Researcher: The target is a bacterial transcriptional regulator of the BlaI/MecI/CopY family, and the binder is a 66-residue minibinder.

Target sequence: MPDHPAINDTEWDILSELWTVERATARELADRLRASRGWAYSTVKTMLDRMVKKGLVHARQVGNVWEYTPAVQPDTARRGAWRRFVDAAFGGAMAPALEFIATDARLTRSQREKLRRLLDEGASTSARDRLGDQQP

Starting binder: MEELIARIRSMPPETRRRIAVRYHLYKKFGIPPDPEGAELMREMAEKGLQSDRSIQRIMRVLLAPD

Predicted starting complex, target first:
Amino acid sequence: MPDHPAINDTEWDILSELWTVERATARELADRLRASRGWAYSTVKTMLDRMVKKGLVHARQVGNVWEYTPAVQPDTARRGAWRRFVDAAFGGAMAPALEFIATDARLTRSQREKLRRLLDEGASTSARDRLGDQQP
Amino acid sequence: MEELIARIRSMPPETRRRIAVRYHLYKKFGIPPDPEGAELMREMAEKGLQSDRSIQRIMRVLLAPD
């Protein structure tokens, strides 16, 4: 069972691009992130180097360039991020966190369904059935 | 930054928690933010407060106990 370190917002943005393209050079990622976030190449390269050491990204030499791939899958990263957020915002109390999502977060039914689907990615069908049974 | 923090601290605690929860859902799951969260993100972008340090500071203030 993979353990992954905490993923901050900058690292998340890089991983999100990598999840979209599946693999990329530092230049390709920097070009995409410059267009969407305004980040400089040096920022992206520095973050990639740290993320390789941290275990969030794999680097492989392909010819004369380094190619990067994600080391953490999207559903695993989302579950880990959710757990860390519940720790920070709800003191680790999962039931109050879920109750807040169901009521006080003011999500539409469609938004709750989207959230349930994303949390269930990579999970069995029975997990989705249990979550669906409990919704008001 | 100080002006933004002061405004966040003036919000009701339930509003701050909702903004933090909705920001997390937007950032990690792509679920659109609520109006208060969208405004906060707009202001952060206008002020150039998009670094991890700035975001973490804002989140800490949103989630701080009263």

What is the site like?

Modeller: It is mostly helical. The target presents acidic Asp9 and Asp13, aromatic Trp82, Phe85, Phe90 and Phe100, a loop from Ala105 to Leu107, and a hydrophobic stretch around Leu115. All the structures and binding effects here are computed predictions, not measurements. Each trial swaps binder residues in the current lead, initially the starting design, and is judged against it.

Researcher: The first trial pairs F29Y with I31S. The binder's Phe29 rests against the target's Arg78, Leu115, Leu118 and Leu119, and Ile31 against its Gln111 and Leu115. Is predicted binding diminished?

Modeller: Yes, greatly, and no reliable bound arrangement emerges. Both swaps bring hydroxyls to a leucine-rich surface that probably cannot satisfy them, though their effects can't be separated.

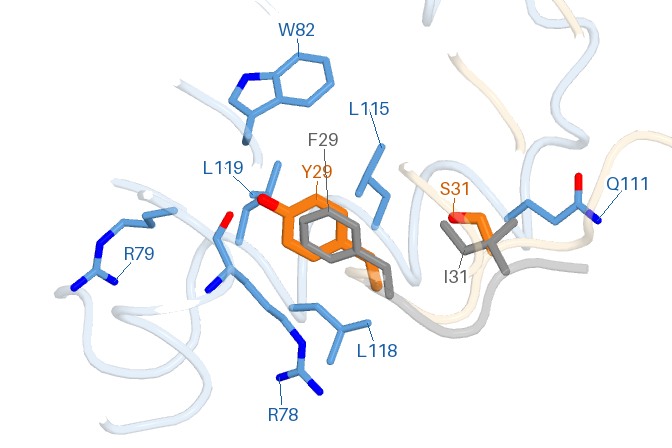
F29Y and I31S, overlaid on the earlier pose near the target's Leu115, Leu118 and Leu119, with old side chains gray, new ones orange and target residues blue. Dashes in these pictures mark polar contacts in a single prediction; the description keeps to bonds found in a majority of the models.

Researcher: Next come L25I and K27Y. Leu25 touches the target's Leu107 and Leu115. Lys27 lies along its Asp9 and forms a salt bridge with Asp13, near the like-charged Arg37. Tell me if the pair compromises binding.

Modeller: Yes, binding is predicted to suffer badly, with no dependable placement. Losing a positive charge beside two aspartates is a plausible cause, but isoleucine's different branching could contribute.

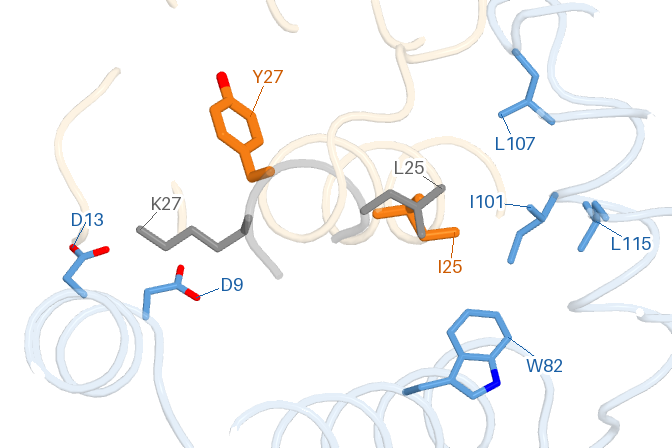
L25I and K27Y with the target's Asp9, Asp13, Leu107 and Leu115.

Researcher: Does K27R, replacing that same lysine by Asp13, reduce affinity?

Modeller: No, predicted affinity increases. Arg27 forms salt bridges with both Asp9 and Asp13 of the target and hydrogen bonds to Asp9's backbone, while its own backbone bonds to Trp12. Its broad guanidinium group probably serves this acidic patch better. The binder's Arg17 loses a hydrogen bond to the target's Ala89 backbone, but K27R joins the current lead.

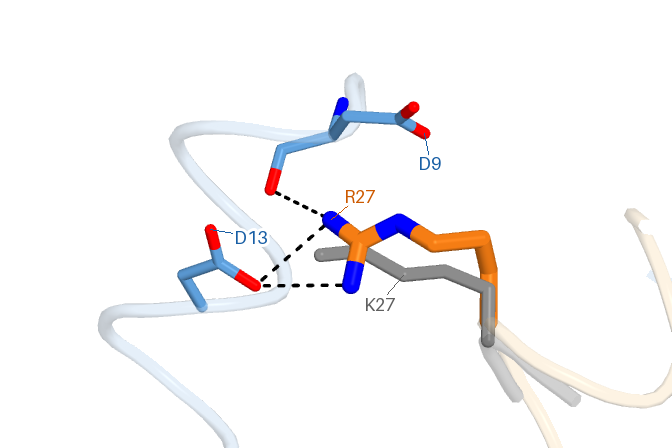
K27R beside the target's Asp9 and Asp13.

Researcher: Now take E14R with H24F. Glu14 sits near the target's similarly charged Asp104, and His24 against its Ala81, Trp82 and Phe85. Is binding diminished?

Modeller: No, it is predicted to be enhanced, and both swaps are kept. Arg14 turns a likely repulsion into a salt bridge with Asp104. Phe24 retains the histidine's neighbours, whose nonpolar surfaces may prefer its ring. The binder's Arg17 also regains its bond to Ala89. Neither swap can take sole credit.

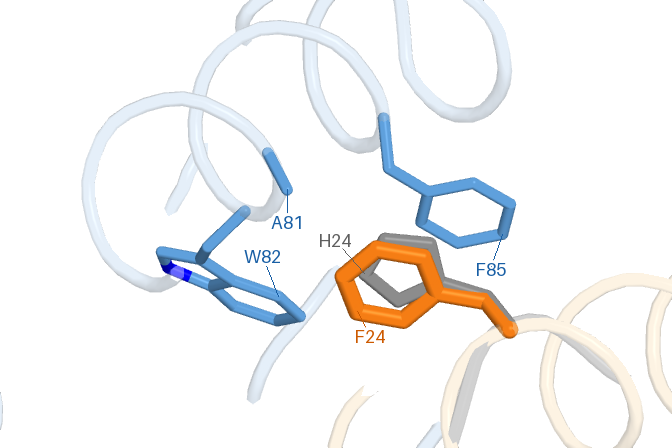
H24F among the target's Ala81, Trp82 and Phe85.

Researcher: G30Q and I31H alter a binder loop. Gly30 grazes the target's Lys114, and Ile31 meets its Gln111 and Leu115. Tell me if they compromise binding.

Modeller: Yes, modelled binding is weaker. Gln30 finds no lasting partner, His31 keeps Gln111 but loses Leu115, and the binder's Arg17 again drops its hydrogen bond. The lost hydrophobic contact may matter, as may glycine's backbone freedom.

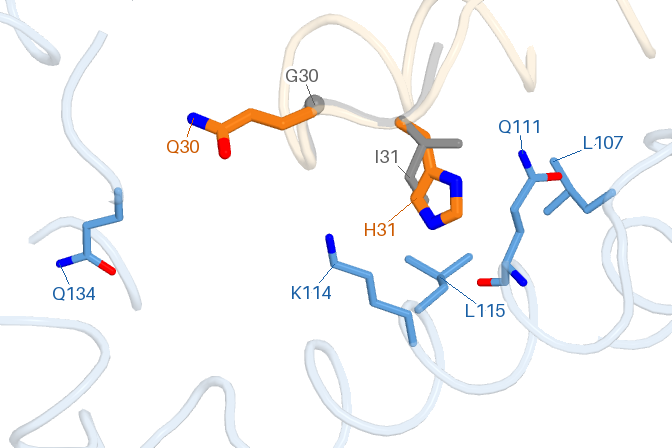
G30Q and I31H near the target's Gln111, Lys114 and Leu115.

Researcher: Consider R17D with I55L. Arg17 bonds to the target's Ala89 backbone and lies against its Phe90 and Phe100, while Ile55 just brushes its Asp9. Do they reduce affinity?

Modeller: Yes, predicted affinity falls steeply, and the binder has no convincing position. I suspect Asp17, which is too short to cover those rings and cannot donate that hydrogen bond, but it isn't tested alone.

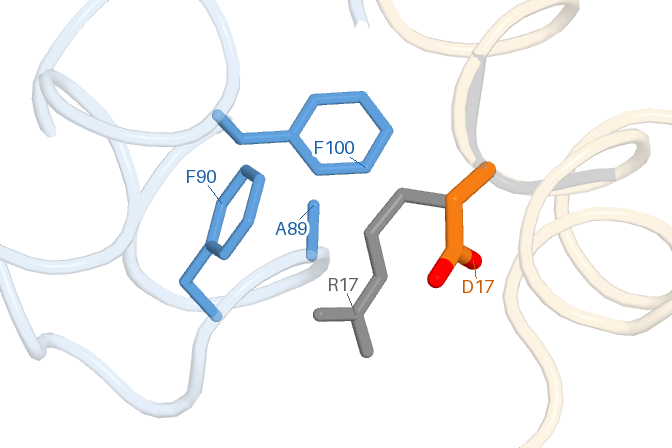
R17D, overlaid on the earlier pose, with the target's Ala89, Phe90 and Phe100.

Researcher: G30W and I31T return to the loop residues facing the target's Lys114, Gln111 and Leu115. Is binding diminished?

Modeller: Yes, sharply, in the prediction. Trp30 makes no consistent contact, and Thr31 reaches only Gln111. Like the previous loop variant, this one gives up both the glycine and the contact with Leu115, so either could be responsible.

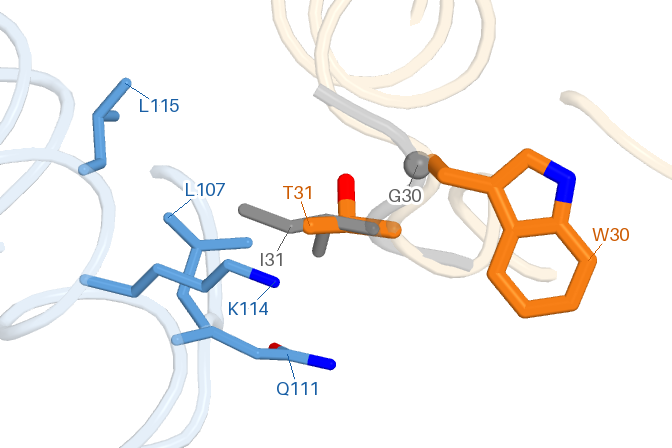
G30W and I31T near the target's Gln111, Lys114 and Leu115.

Researcher: Next is K28R. Lys28 forms a salt bridge with the target's Asp9, lies against its Trp12 and Ala81, and bonds through its own backbone to Arg78. Tell me if the swap compromises binding.

Modeller: It doesn't; it is predicted to strengthen it. Arg28 keeps all of that and adds a hydrogen bond to the backbone of the target's Ile7. Arginine's extra donors apparently let it serve both partners. The swap enters the current lead.

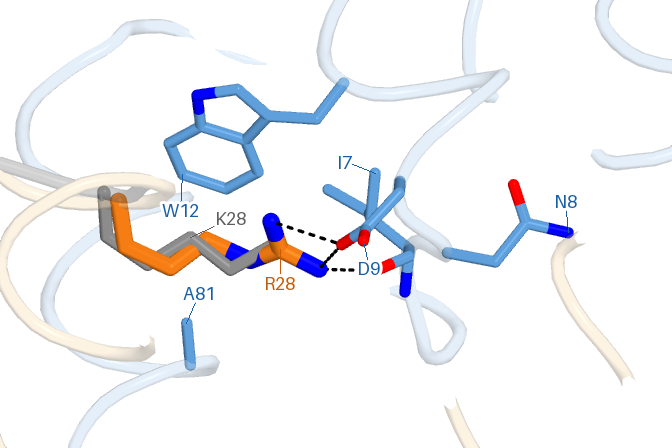
K28R with the target's Ile7, Asp9, Trp12 and Ala81.

Researcher: R22E comes with R28L. Arg22 bonds to the backbone of the target's Ala105 and Arg106 and touches Leu107, while Arg28 holds its Ile7 and Asp9. Do they reduce affinity?

Modeller: Yes, computed affinity drops heavily, and no trustworthy complex forms. Neither new side chain can donate hydrogen bonds as arginine does, so the binder probably loses two anchors together.

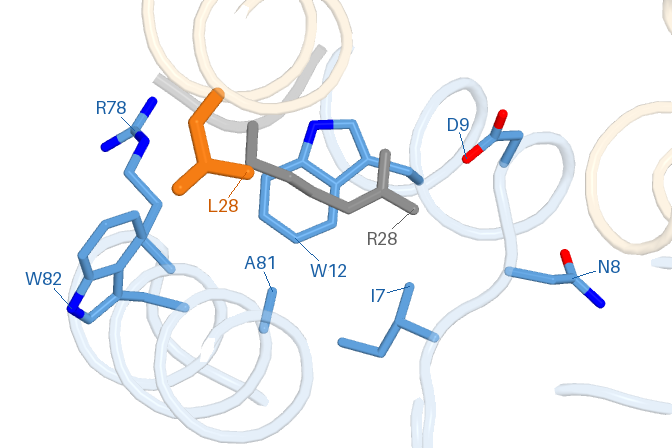
R28L near the target's Ile7, Asp9 and Trp12.

Researcher: R28E changes only the arginine that bridges to the target's Asp9. Is binding diminished?

Modeller: Yes, the predicted loss is large, with the binder's placement left uncertain. Glutamate would put a negative charge beside Asp9, likely turning attraction into repulsion.

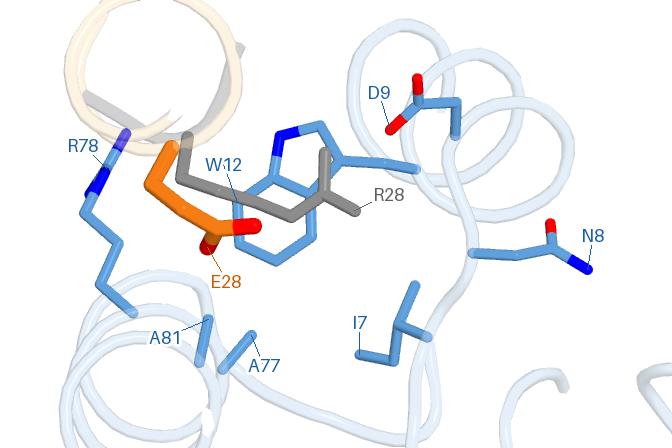
R28E, overlaid on the earlier pose, near the target's Ile7, Asp9 and Trp12.

Researcher: R28Y puts a ring at the same spot, between the target's Ile7, Asp9 and Trp12. Tell me if that compromises binding.

Modeller: Yes, severely, according to the prediction. Tyr28 keeps the same partners, but the salt bridge to Asp9 becomes an ordinary hydrogen bond. The binder's Arg14 also loses its close fit against Asp104, and Arg17 its bond to Ala89. This suggests that position 28 needs the charge itself.

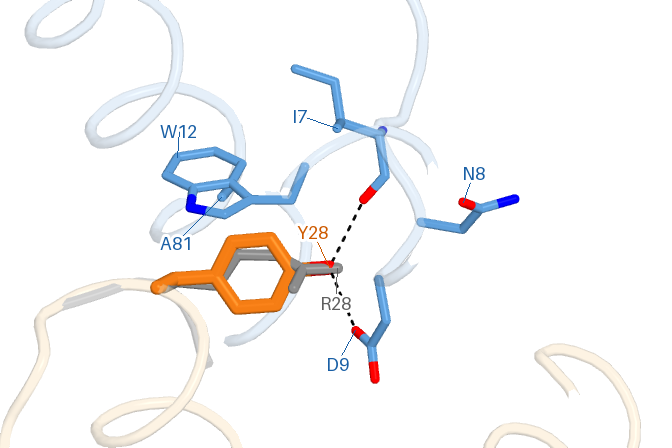
R28Y with the target's Ile7, Asp9, Trp12 and Ala81.

Researcher: R14K and R28K replace the arginines paired with the target's Asp104 and Asp9. Do they reduce affinity?

Modeller: Yes, predicted affinity decreases. Both salt bridges survive, and Lys14 also touches the target's Phe100, but Lys28 lacks the bonds to Ile7 and Arg78. That fits the earlier preference for arginine at 28 and leaves R14K's own effect unclear.

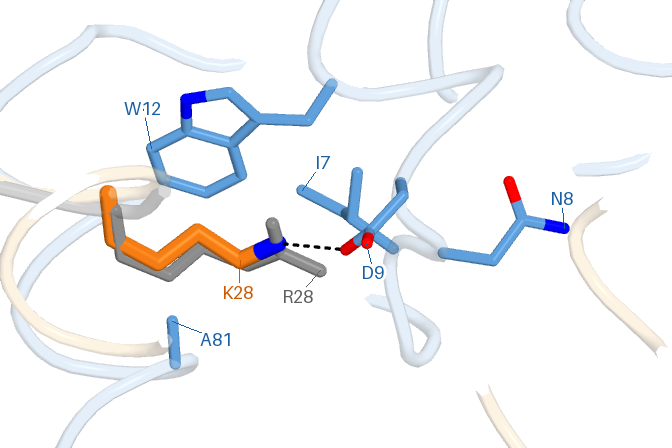
R28K with the target's Ile7, Asp9, Trp12 and Ala81.

Researcher: In the binder's fourth helix, Leu63 rests on the target's Ala89. Is binding diminished in the L63F variant?

Modeller: Yes, it is predicted to be much weaker. Phe63 keeps Ala89 and also reaches the target's Phe85, so the contacts don't explain the loss. The ring may simply be too bulky here.

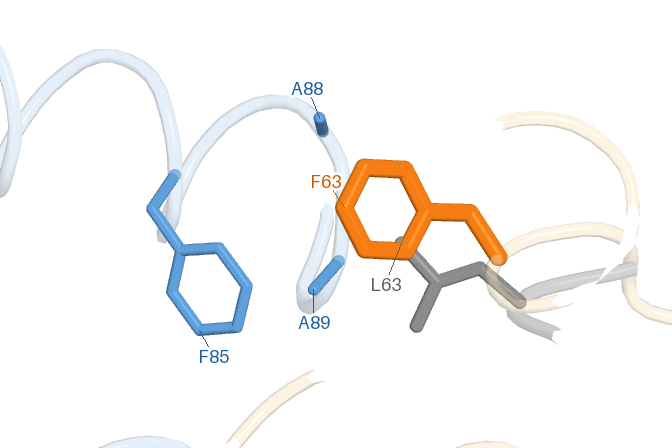
L63F beside the target's Phe85, Ala88 and Ala89.

Researcher: Take G37A with D52N. The binder's Gly37 has no regular target contact. Asp52 hydrogen bonds to the target's Asn8 and Thr10, and to the backbone of Asp9 and Thr10. Tell me if they compromise binding.

Modeller: They don't; they strengthen it in the prediction, and both are carried forward. Asn52 keeps those bonds except the one to Asp9, and Ala37 stays off the target. Removing a negative charge near Asp9 may help, and alanine may steady the binder's third helix, but the trial can't distinguish these.

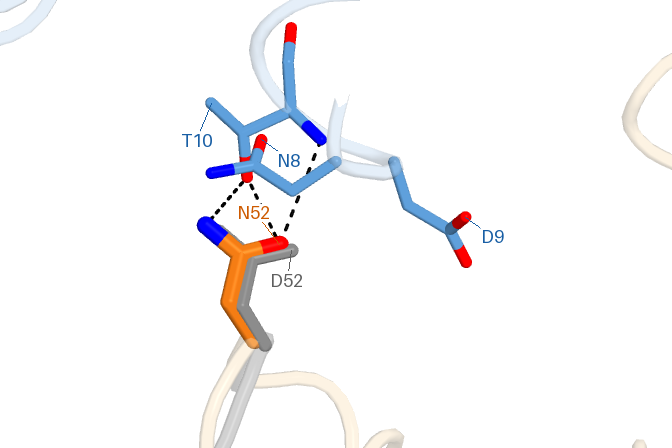
D52N with the target's Asn8, Asp9 and Thr10.

Researcher: Next are R18W and I55H. Arg18 lies against the target's Phe100, Ala105 and Arg106, despite sharing that arginine's charge, and Ile55 touches its Asp9. Do they reduce affinity?

Modeller: Yes, modelled affinity decreases. Trp18 bonds to Ala105's backbone but leaves Phe100, and His55 only skims Asp9. The binder's Asp34 and Glu36 gain salt bridges to Arg106, while its Asn52 loses bonds to Asn8 and Thr10's backbone, and Phe29 loses a contact with Trp82. The binder may shift, trading better contacts for poorer ones.

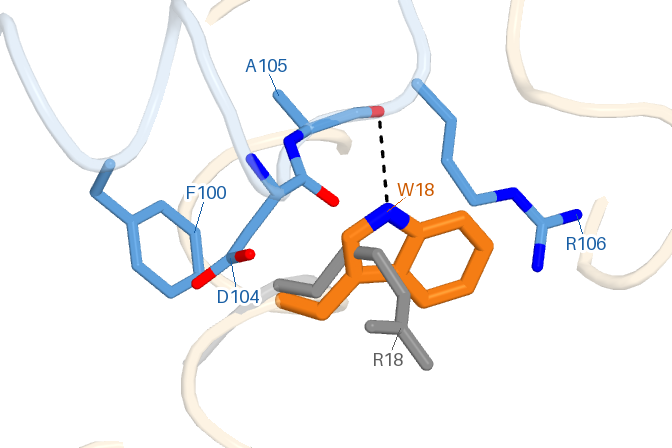
R18W near the target's Phe100, Ala105 and Arg106.

Researcher: L25V shortens the leucine touching the target's Leu107 and Leu115. Is binding diminished?

Modeller: No, predicted binding is about the same, and the current lead keeps leucine. Val25 holds Leu115 but not Leu107. The binder's Leu63 picks up Ala88, while Phe29 loses Trp82 and Gly30 a backbone bond to Lys114. This position seems to tolerate a smaller, branched side chain, which points toward K27Y as the trouble in the second trial, without proving it.

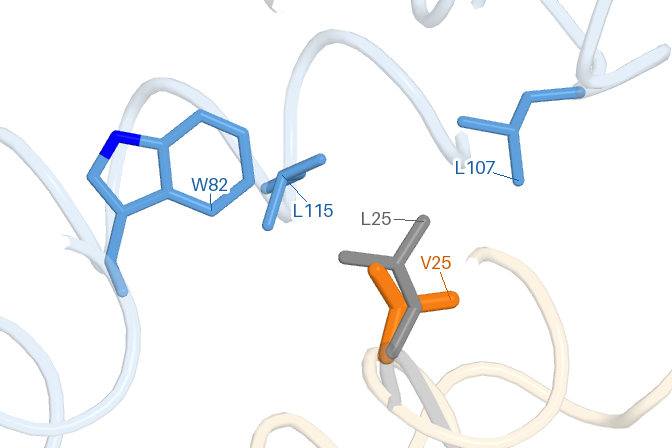
L25V with the target's Trp82, Leu107 and Leu115.

Researcher: F24I is paired with R28F. Phe24 sits against the target's Ala81, Trp82 and Phe85, and Arg28 engages its Ile7, Asp9 and Trp12. Tell me if they compromise binding.

Modeller: Yes, the predicted damage is severe, and no credible docking remains. Every variant without a positive charge at 28 has fared badly, so R28F could suffice, masking any effect of F24I.

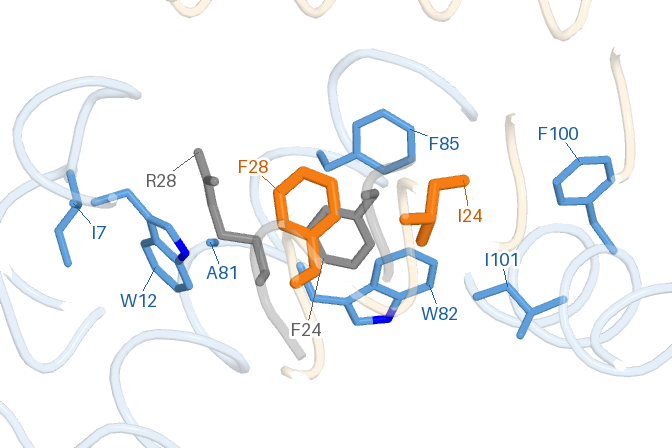
F24I and R28F near the target's Ile7, Trp12, Trp82 and Phe85.

Researcher: What about R18L with L63F? Arg18 contacts the target's Phe100, Ala105 and Arg106, and Leu63 its Ala89. Do they reduce affinity?

Modeller: Yes, expected affinity decreases greatly. Leu18 keeps those neighbours without the charge conflict, Phe63 adds the target's Phe85 and Ala88, and the binder's Phe29 loses Trp82. L63F alone was already very costly, so this says little about Leu18.

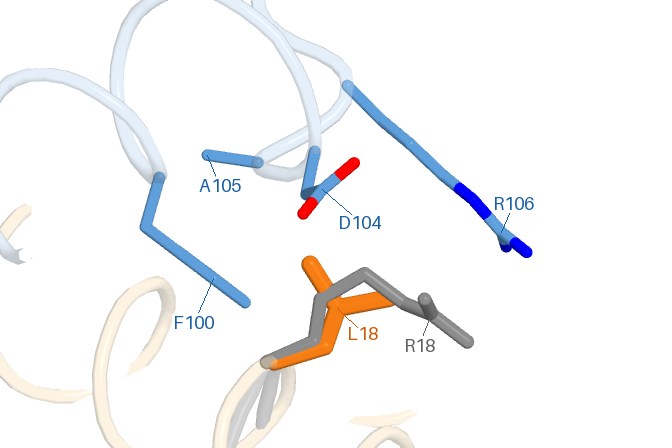
R18L near the target's Phe100, Ala105 and Arg106.

Researcher: Now F24L comes with P32R. Phe24 meets the target's Ala81, Trp82 and Phe85, and Pro32 lightly touches its Gln111. Is binding diminished?

Modeller: Yes, drastically in the prediction, with no well-defined bound position. Leucine may fit those aromatic neighbours less well than a flat ring, or losing proline may loosen the binder's loop.

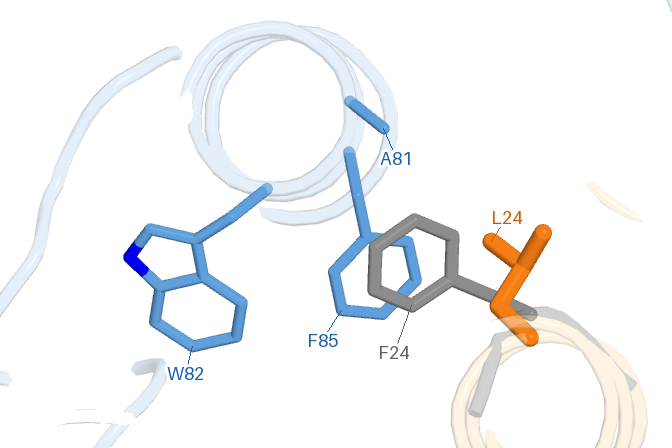
F24L among the target's Ala81, Trp82 and Phe85.

Researcher: Which design is best overall?

Modeller: The one carrying E14R, H24F, K27R, K28R, G37A and D52N. It is predicted to bind far better than the start, with a confidently modelled interface.

Final binder: MEELIARIRSMPPRTRRRIAVRYFLYRRFGIPPDPEAAELMREMAEKGLQSNRSIQRIMRVLLAPD

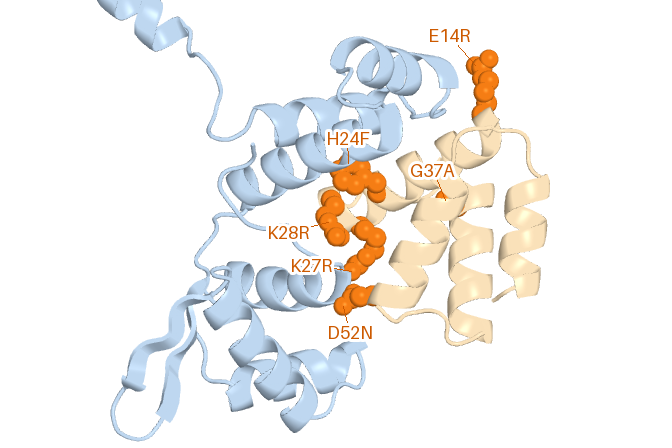
The final complex, with the target pale blue, the binder pale orange and side chains that differ from the start as orange spheres.

Researcher: So what does this target want from a binder?

Modeller: The predictions favor a helix with a hydrophobic face and positive charges along its edges. The clearest preference is for arginine at binder positions 27 and 28, facing the target's Asp9 and Asp13. Arg14 pairs with the target's Asp104, while Arg17 and Arg22 bond to its backbone, though these were changed only in pairs.

Between them, the binder's Val21 and Phe24 cover the target's aromatic patch, and Leu25, Phe29 and Ile31 meet its leucines, with valine tolerated at 25. On the binder's fourth helix, the favored design has neutral, hydrogen-bonding Asn52 by the target's Asn8 and Thr10, and Leu63 against its Ala89.

The predictions argue against losing the positive charge at 28 or putting phenylalanine at 63. Paired swaps also suggest avoiding acids at 17 and 22, polar residues at 29 and 31, nonaromatic ones at 24, and disturbing Gly30 or Pro32.